Designing a minibinder against a Ruminococcus DUF7674 protein

The target was a DUF7674 domain-containing protein from Ruminococcus, and the sequence used may represent just one domain of it. The binding site combined helical surface with a stretch of loop, and offered both hydrophobic and acidic side chains. The binder was a 70-residue miniprotein that faced this site with two helices.

Target sequence: MIAYAELGAETITDRFPELREQTEAETVDGEFLPHVVFGNVFNRLTAELLMRDGYLSDETLHRIFDMYEEFAAEGDEEVQNLVQVTLLEPLWDDKTIYDRAEKLLGEHTRELWNCIGSYLREPS

Starting binder: MSEEEKKRVEFLEREKAAFEKLIERAEEELASLEEEGPDPEDARAAEEEIRFLERVYYYLEFRIKFLRNQ

Predicted complex (target, then binder):
Amino acid sequence: MIAYAELGAETITDRFPELREQTEAETVDGEFLPHVVFGNVFNRLTAELLMRDGYLSDETLHRIFDMYEEFAAEGDEEVQNLVQVTLLEPLWDDKTIYDRAEKLLGEHTRELWNCIGSYLREPS
Amino acid sequence: MSEEEKKRVEFLEREKAAFEKLIERAEEELASLEEEGPDPEDARAAEEEIRFLERVYYYLEFRIKFLRNQ
């Protein structure tokens, strides 16, 4: 079980040492706010990687979606909401990104993605 | 509420406050872009950022109210 209250900068940097500077820059006044830090660290990066022609073979992109799947499968309710609201919903803003992201979902991220469809329209 | 639930709500309240400040900054940036003869694409990008921040803000507001009332 991954507890929301236990998320910290090391949650990111243990999985992505290459993102240490970005993660530390988003940790304001020594306080780790998961929606702020995860959103600011990952949302632009995932969008950029998803727009590349070779996206299906991008190792960083797969590692990111593996983390989202781990959070969706093993997280408490607040961690699952972090994934759904902050990490997955922005992928619904652009059709190319939406179509490509959908191919990378696992079982548990797919469940959250489908829930988004109850209140957001597919992009056109 | 249990002590665990109180700590969770307090944490979410701090996140909501952080988003409130992020929204204020983004709105100031959009206003600056519009005043200085903006490139339409820059203003559109700033508006999209505000919409994202507001989605998370309103989610946090809803979640806090839900946890307090259960």
């Amino acid at each position: 079980m991954i507890a929301y209250a236990e998320l910290g900068a090391e949650t990111i940097t243990d999985r992505f040492p290459e993102l240490r500077e970005q993660t530390e820059a988003e940790t304001v006044d020594g306080e780790f706010l998961p929606h702020v830090v995860f959103g600011n660290v990952f949302n632009r990066l995932t969008a950029e990687l998803l727009m590349r022609d070779g996206y299906l073979s991008d190792e960083t992109l797969h590692r990111i979606f593996d983390m989202y799947e781990e959070f969706a499968a093993e997280g408490d309710e607040e961690v699952q909401n972090l994934v759904q609201v902050t990490l997955l919903e922005p992928l619904w803003d652009d059709k190319t990104i939406y179509d490509r992201a959908e191919k990378l979902l696992g079982e548990h991220t797919r469940e959250l993605w489908n829930c988004i469809g109850s209140y957001l329209r597919e992009p056109s | 509420m249990s002590e665990e639930e109180k700590k969770r709500v307090e944490f979410l309240e701090r996140e909501k406050a952080a988003f409130e400040k992020l929204i204020e900054r983004a709105e100031e940036e959009l206003a600056s872009l519009e005043e200085e003869g903006p490139d339409p694409e820059d203003a559109r990008a700033a508006e999209e950022e505000i919409r994202f921040l507001e989605r998370v803000y309103y989610y946090l507001e809803f979640r806090i109210k839900f946890l307090r009332n259960q």

All structures and outcomes here were computed, and none was tested by experiment. Each trial was built on the best design so far, called the current lead, and compared with it.

Trial 1. The edits p.Arg8Ser and p.Glu15Asp shortened two side chains on the binder's first helix. Arg8 had rested against the target's Glu78, while Glu15 had hydrogen-bonded to the target's Tyr4 and His35 backbone and packed against Leu33 and His35. The pair left the binder's predicted hold looser than that of the current lead, and was dropped. Asp15 kept the glutamate's contacts, but Ser8 only grazed the target's Tyr4 and Glu78. Lost packing at position 8 was a plausible cause, though neither edit was tried alone.

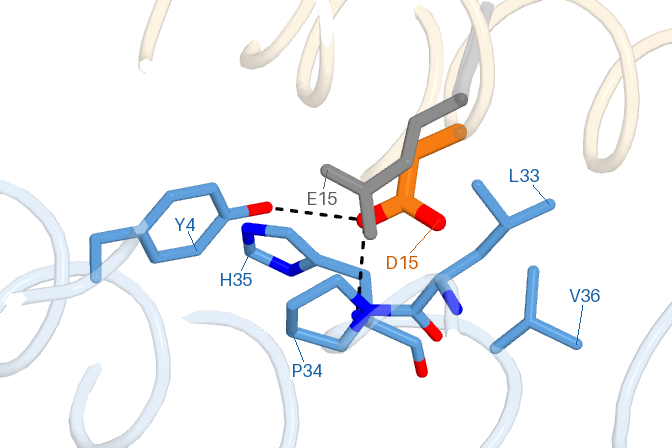
The p.Glu15Asp edit near the target's Tyr4, Leu33 and His35, with the old side chain gray, the new one orange and target residues blue. Throughout, dashed lines are the polar contacts of just the one model drawn; a bond that most other predictions lack is treated as absent in the text.

Trial 2. Next, p.Glu15Arg was combined with p.Leu60Met. Glu15 had bridged the target's Tyr4 and His35, and Leu60, on the second helix, had only brushed His35. In silico, affinity declined sharply, and the current lead stayed. No reliable pose emerged, so new contacts could not be read. Arginine is long and positive and cannot replace a carboxylate as a hydrogen-bond acceptor, which made it the likelier culprit.

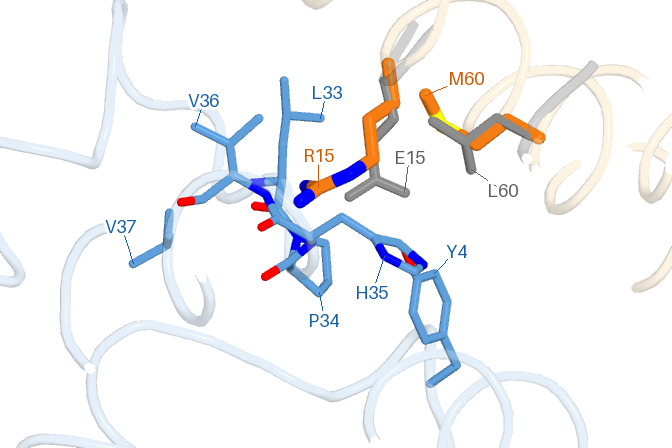
The p.Glu15Arg and p.Leu60Met variant laid onto the earlier pose, near the target's Tyr4, Leu33, His35 and Val36.

Trial 3. This trial paired p.Arg14Glu with p.Glu15Leu. Arg14 had formed a salt bridge with the target's Glu31, and Glu15 had made its hydrogen bonds to Tyr4 and His35. There was reason to expect much weaker binding, and the variant was discarded. Again the binder could not be placed with confidence. Either edit might have been responsible: Glu14 would face a like charge, and a leucine side chain cannot hydrogen-bond.

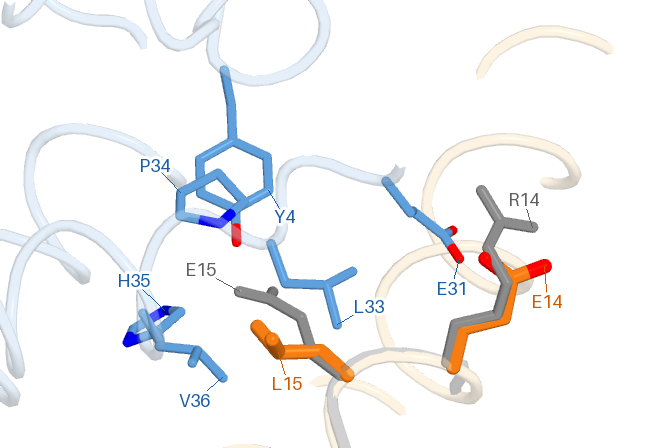
The p.Arg14Glu and p.Glu15Leu variant laid onto the earlier pose, near the target's Tyr4, Glu31, Leu33 and His35.

Trial 4. The edit p.Arg8Leu came with p.Glu49Asp. Arg8 had lain against the target's Glu78 without a salt bridge, and Glu49, on the second helix, had no stable partner. The modelled hold became tighter, and this variant became the current lead. Leu8 still packed against Glu78, while Asp49 just reached the target's Arg44. The binder's Phe11 and Phe52 gained contacts with the target's Glu31 and Thr86, respectively. Position 8 may have needed nonpolar bulk more than charge, but the two edits were not separated.

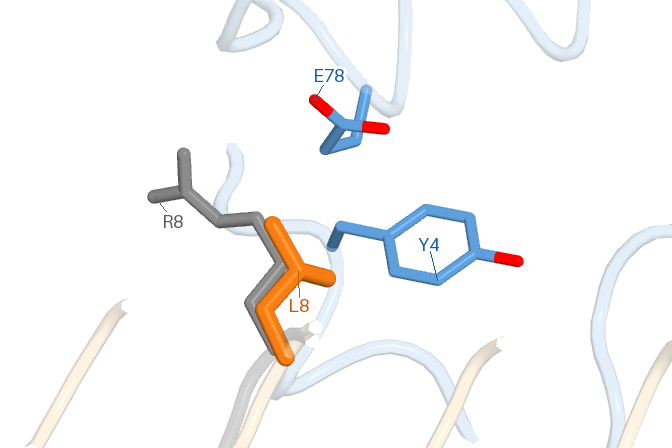
The p.Arg8Leu edit beside the target's Tyr4 and Glu78.

Trial 5. With p.Tyr59Phe, the second helix lost a hydroxyl group. Tyr59 had packed against the target's His35, Asn81 and Val85 and hydrogen-bonded to Asn81. Computed affinity was on par with that of the current lead, which was retained. Phe59 kept the packing without the hydrogen bond. That bond apparently added little, as often happens when water can supply an equivalent one.

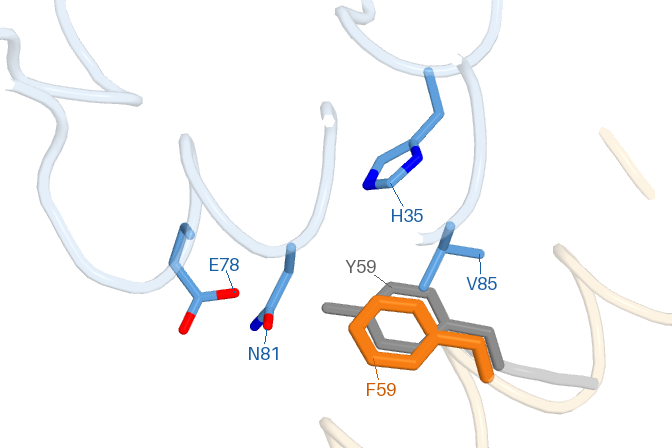
The p.Tyr59Phe edit among the target's His35, Glu78, Asn81 and Val85.

Trial 6. The edit p.Arg14Asn replaced the arginine that had paired with Glu31 in the target's loop. Binding was expected to be weaker, so the edit was not kept. Asn14 made only glancing contact with the target's Glu31 and Leu33. Being short and neutral, it probably lacked both the reach and the charge to engage this acidic loop.

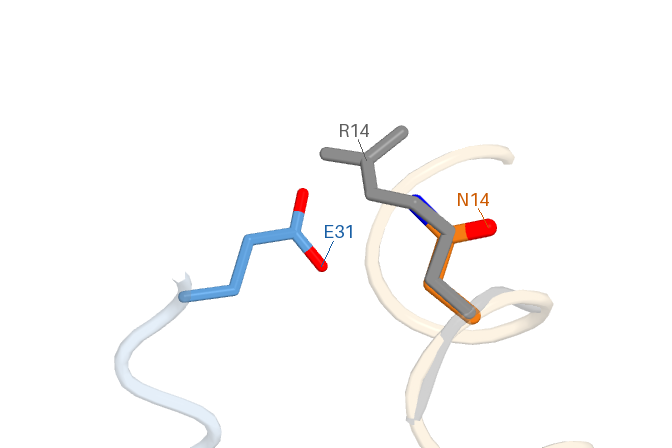
The p.Arg14Asn edit opposite the target's Glu31.

Trial 7. The edits p.Val56Ile and p.Tyr59Leu lay one turn apart on the second helix. Val56 had touched the target's His35, and Tyr59 had spanned His35, Asn81 and Val85. Together they tightened the predicted hold, and both entered the current lead. Ile56 stayed against His35, whereas Leu59 touched only Asn81 and Val85. On the first helix, Phe11 traded the target's Glu31, Leu33 and Pro34 for Ala5, Glu15 added packing against Tyr4, and Ala18 met Leu33. Redistributing bulk may have let both helices settle better.

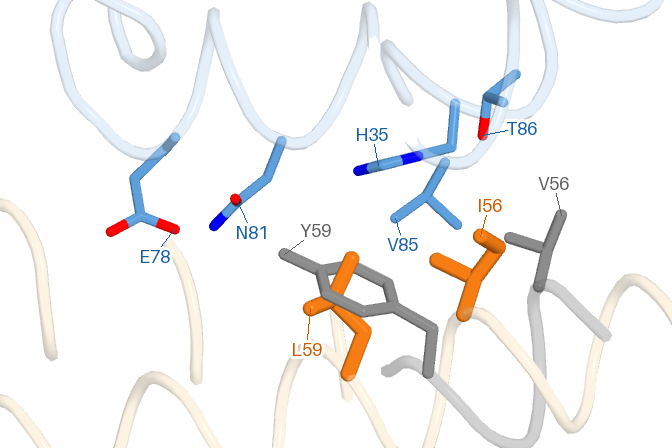
The p.Val56Ile and p.Tyr59Leu edits near the target's His35, Asn81, Val85 and Thr86.

Trial 8. The single edit p.Leu59Phe put a ring where leucine had touched the target's Asn81 and Val85. In silico, affinity fell far below that of the current lead, and Leu59 stayed. Phe59 additionally reached the target's His35, but the first helix lost the contacts it had gained in trial 7. Phenylalanine had matched tyrosine when position 56 was valine, so the inference was that leucine fitted better than a ring, at least beside Ile56.

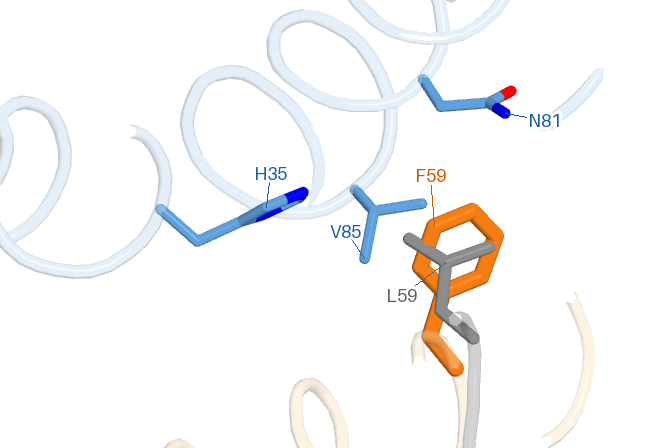
The p.Leu59Phe edit beside the target's His35, Asn81 and Val85.

Trial 9. The edit p.Glu5Asn changed a residue near the binder's N terminus that had no lasting contact with the target. There was reason to expect stronger binding, and Asn5 joined the current lead. It made no lasting contact either, so the interface did not explain the gain. Removing a negative charge near an acidic target might have helped.

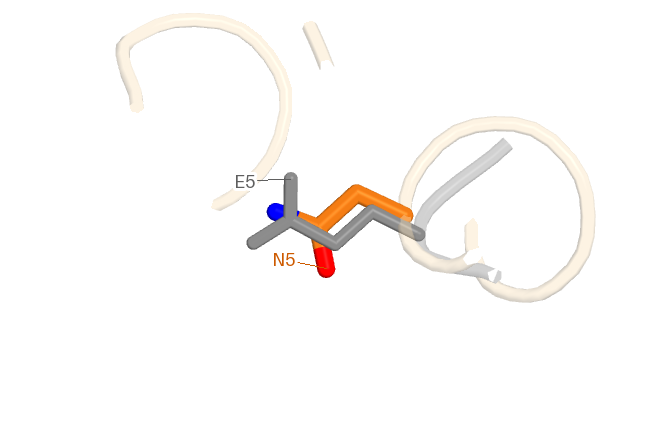
The p.Glu5Asn edit, with no target residue close enough to draw.

Trial 10. Here p.Phe52Asn accompanied p.Leu59Phe. Phe52 had packed against the target's His35 and Thr86, and Leu59 against Asn81 and Val85. The computed hold loosened, and neither edit was adopted. Asn52 lost touch with the target, while Phe59 again reached His35. Both changes plausibly hurt, yet the decline was smaller than for Phe59 alone in trial 8, suggesting that such effects did not simply add.

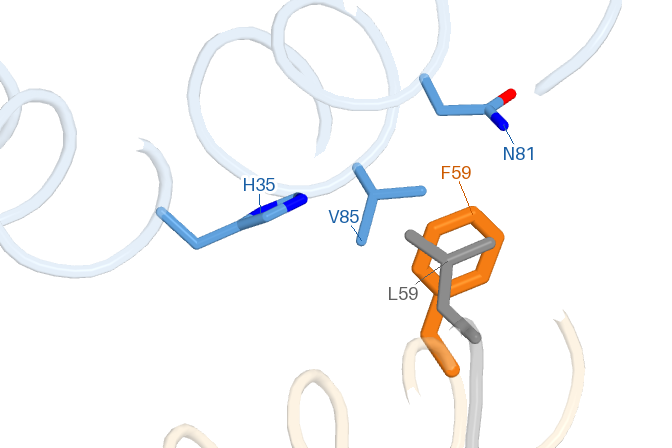
The p.Leu59Phe edit of this pair, with the target's His35, Asn81 and Val85.

Trial 11. The edits p.Leu22Asn and p.Glu48Phe fell one on each helix. Leu22 had lightly touched the target's Val28, Leu33 and Val36, and Glu48 had no regular partner. Modelled affinity declined steeply, leaving the current lead in place. Asn22 skimmed the target's Leu33 and Val36, Phe48 hardly reached Asp93, and the salt bridge from the binder's Arg25 to the target's Asp29 disappeared. A polar group beside a hydrophobic patch and a largely unpartnered ring were both possible liabilities.

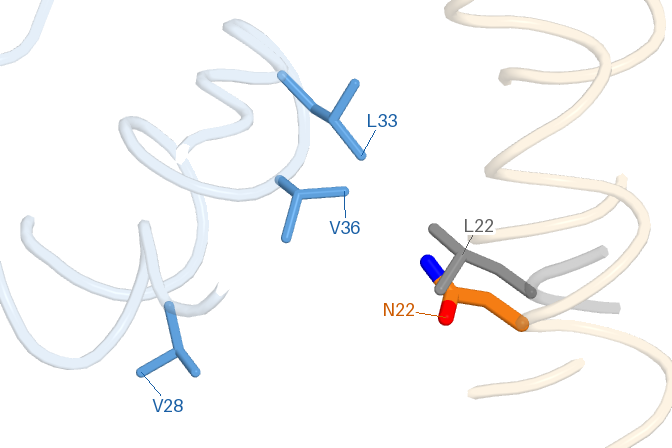
The p.Leu22Asn edit near the target's Val28, Leu33 and Val36.

Trial 12. This trial joined p.Glu48Phe to p.Phe52Asn. Glu48 had stood clear of the target, whereas Phe52 had rested on its His35 and Thr86. Much weaker binding was expected, and the pair was set aside. Neither new residue held a steady contact, and the binder's Phe19 and Arg55 lost their packing against the target's Leu33 and Val85, respectively. A ring one turn away evidently could not substitute for Phe52.

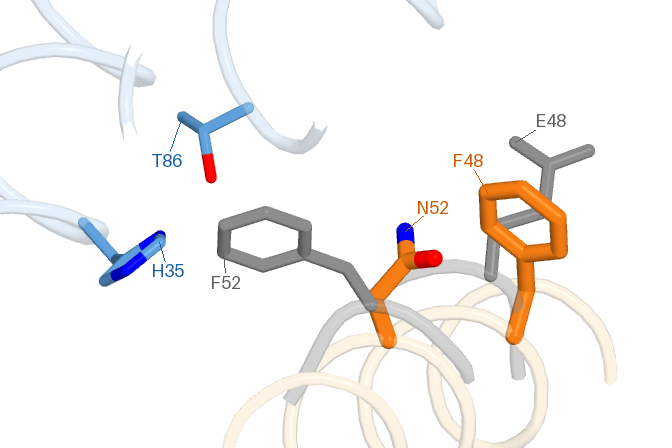
The p.Glu48Phe and p.Phe52Asn edits, with the target's His35 and Thr86.

Trial 13. The edits p.Phe52Tyr and p.Ile56Pro altered two residues that had packed against the target's His35, Phe52 also touching Thr86. They left the predicted hold far looser, and the current lead stood. Tyr52 instead hydrogen-bonded to the target's Asn43 and packed against Pro90, while Pro56 remained at His35. Proline lacks the backbone NH that a helix needs, so distortion was a likely cause, although the displaced ring may have contributed.

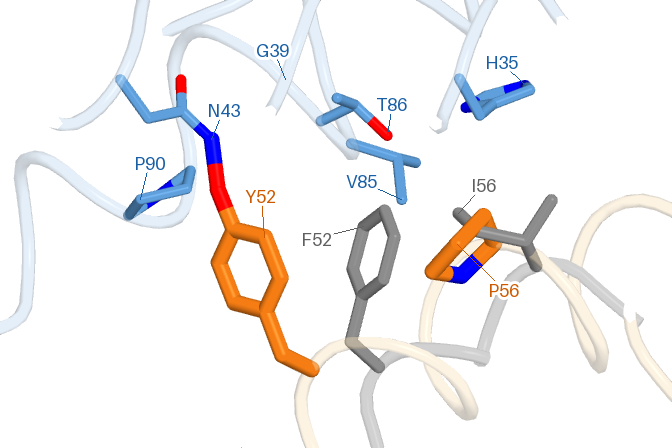
The p.Phe52Tyr and p.Ile56Pro edits near the target's His35, Asn43, Thr86 and Pro90.

Trial 14. The edit p.Ala46Thr was made with p.Leu59Phe. Ala46 had no steady target contact, and Leu59 had sat against the target's Asn81 and Val85. In silico, affinity dropped greatly, and the variant was rejected. Thr46 found no partner, and Phe59 kept the leucine's two, but the binder's Phe52 lost the target's His35. Given trial 8, the ring at position 59 could have accounted for the decline by itself.

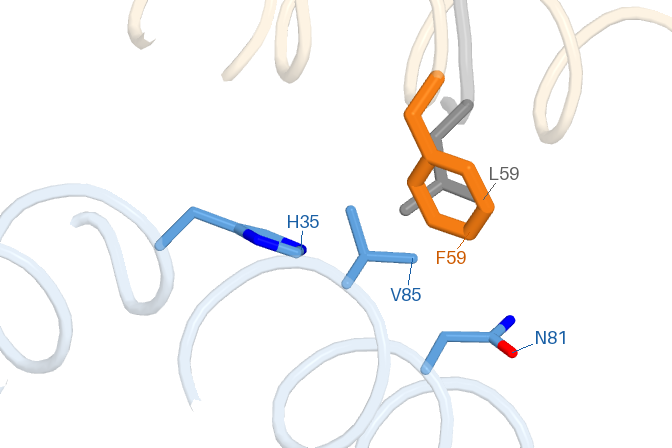
The p.Leu59Phe edit of this variant, near the target's His35, Asn81 and Val85.

Trial 15. With p.Leu53Met, the second helix changed at a position that had not consistently touched the target. There was reason to expect weaker binding, and Leu53 was kept. Met53 also stayed off the target, yet the binder's Phe52 and Phe19 lost their respective contacts with the target's His35 and Leu33. The effect seemed indirect, perhaps arising from altered packing within the binder.

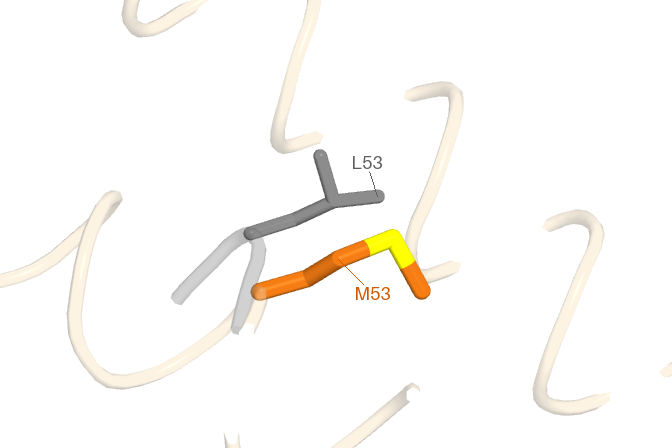
The p.Leu53Met edit, with no target residue near enough to show.

Trial 16. The edits p.Leu8Ile and p.Leu12Phe lay on successive turns of the first helix. Leu8 had packed against the target's Glu78, and Leu12 against Tyr4. The modelled hold became much looser, so both leucines remained. Ile8 lost steady contact, while Phe12 touched both Tyr4 and Glu78. The larger ring may have displaced its neighbour, or isoleucine's branching may have suited the helix poorly.

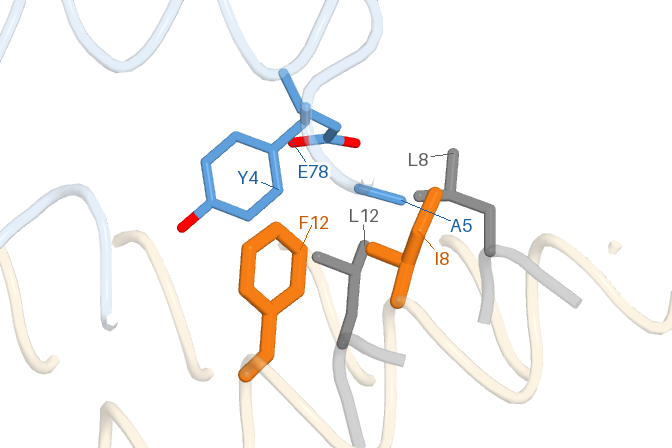
The p.Leu8Ile and p.Leu12Phe edits beside the target's Tyr4, Ala5 and Glu78.

Trial 17. On its own, p.Phe52Asn removed the ring that had lain against the target's His35 and Thr86. Computed affinity declined relative to the current lead, and Phe52 was retained. Asn52 made no steady contact, which pointed to lost packing as the cause. The loss was milder than in trial 12, implying that Phe48 had carried a cost of its own there.

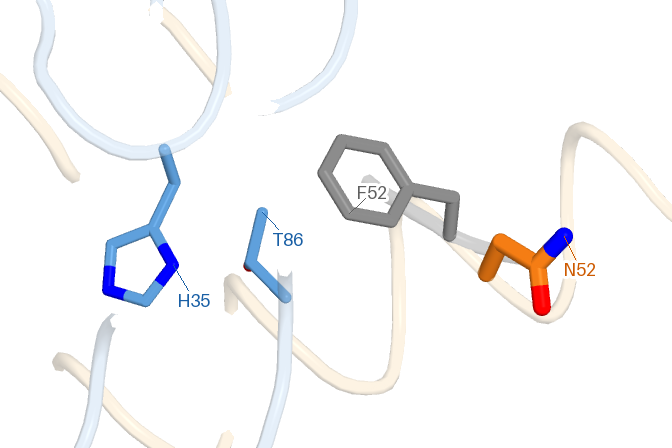
The p.Phe52Asn edit near the target's His35 and Thr86.

The best design overall came from trial 9 and carried p.Glu5Asn, p.Arg8Leu, p.Glu49Asp, p.Val56Ile and p.Tyr59Leu. Its interface was modelled with confidence, and its predicted binding was far better than that of the starting binder.

Final binder: MSEENKKLVEFLEREKAAFEKLIERAEEELASLEEEGPDPEDARAAEEDIRFLERIYYLLEFRIKFLRNQ

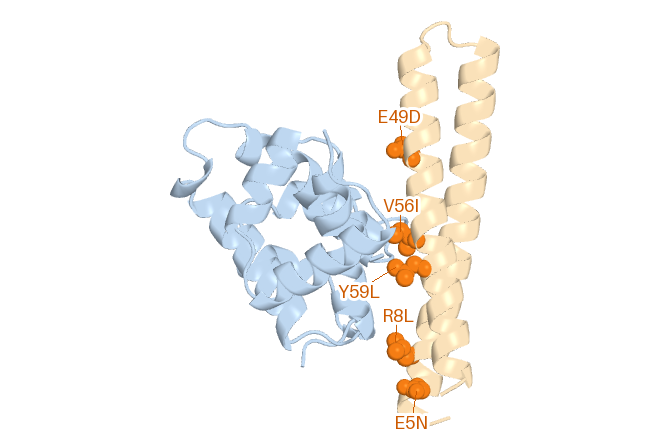
The final complex, with the target pale blue, the binder pale orange and the side chains that differ from the start as orange spheres.

For this target, the predictions favored a hydrophobic face bordered by positive charges. On the binder's first helix, Leu8 met the target's Glu78, Phe11 and Leu12 covered Tyr4, and Ala18 and Phe19 lay against Leu33, with Phe19 also reaching Val36. Glu15 hydrogen-bonded to the target's Tyr4, and only variants with an acid at that position gave a reliable pose. On the second helix, the predictions favored phenylalanine at 52 and isoleucine at 56 against the target's His35, with leucine at 59 against Asn81 and Val85.

Around this face, the binder's Arg25 paired with the target's Asp29, Arg55 with Glu89, and Arg63 with Glu77 and Glu78, though none of these arginines was varied. Arginine was also preferred to asparagine at 14, even though its salt bridge did not persist in the final model. The predictions argued against a ring at 59 beside Ile56, a small polar residue at 52, a ring at 48 and methionine at 53. Less certainly, because the edits came in pairs, they disfavored serine or isoleucine at 8, phenylalanine at 12, asparagine at 22 and proline at 56.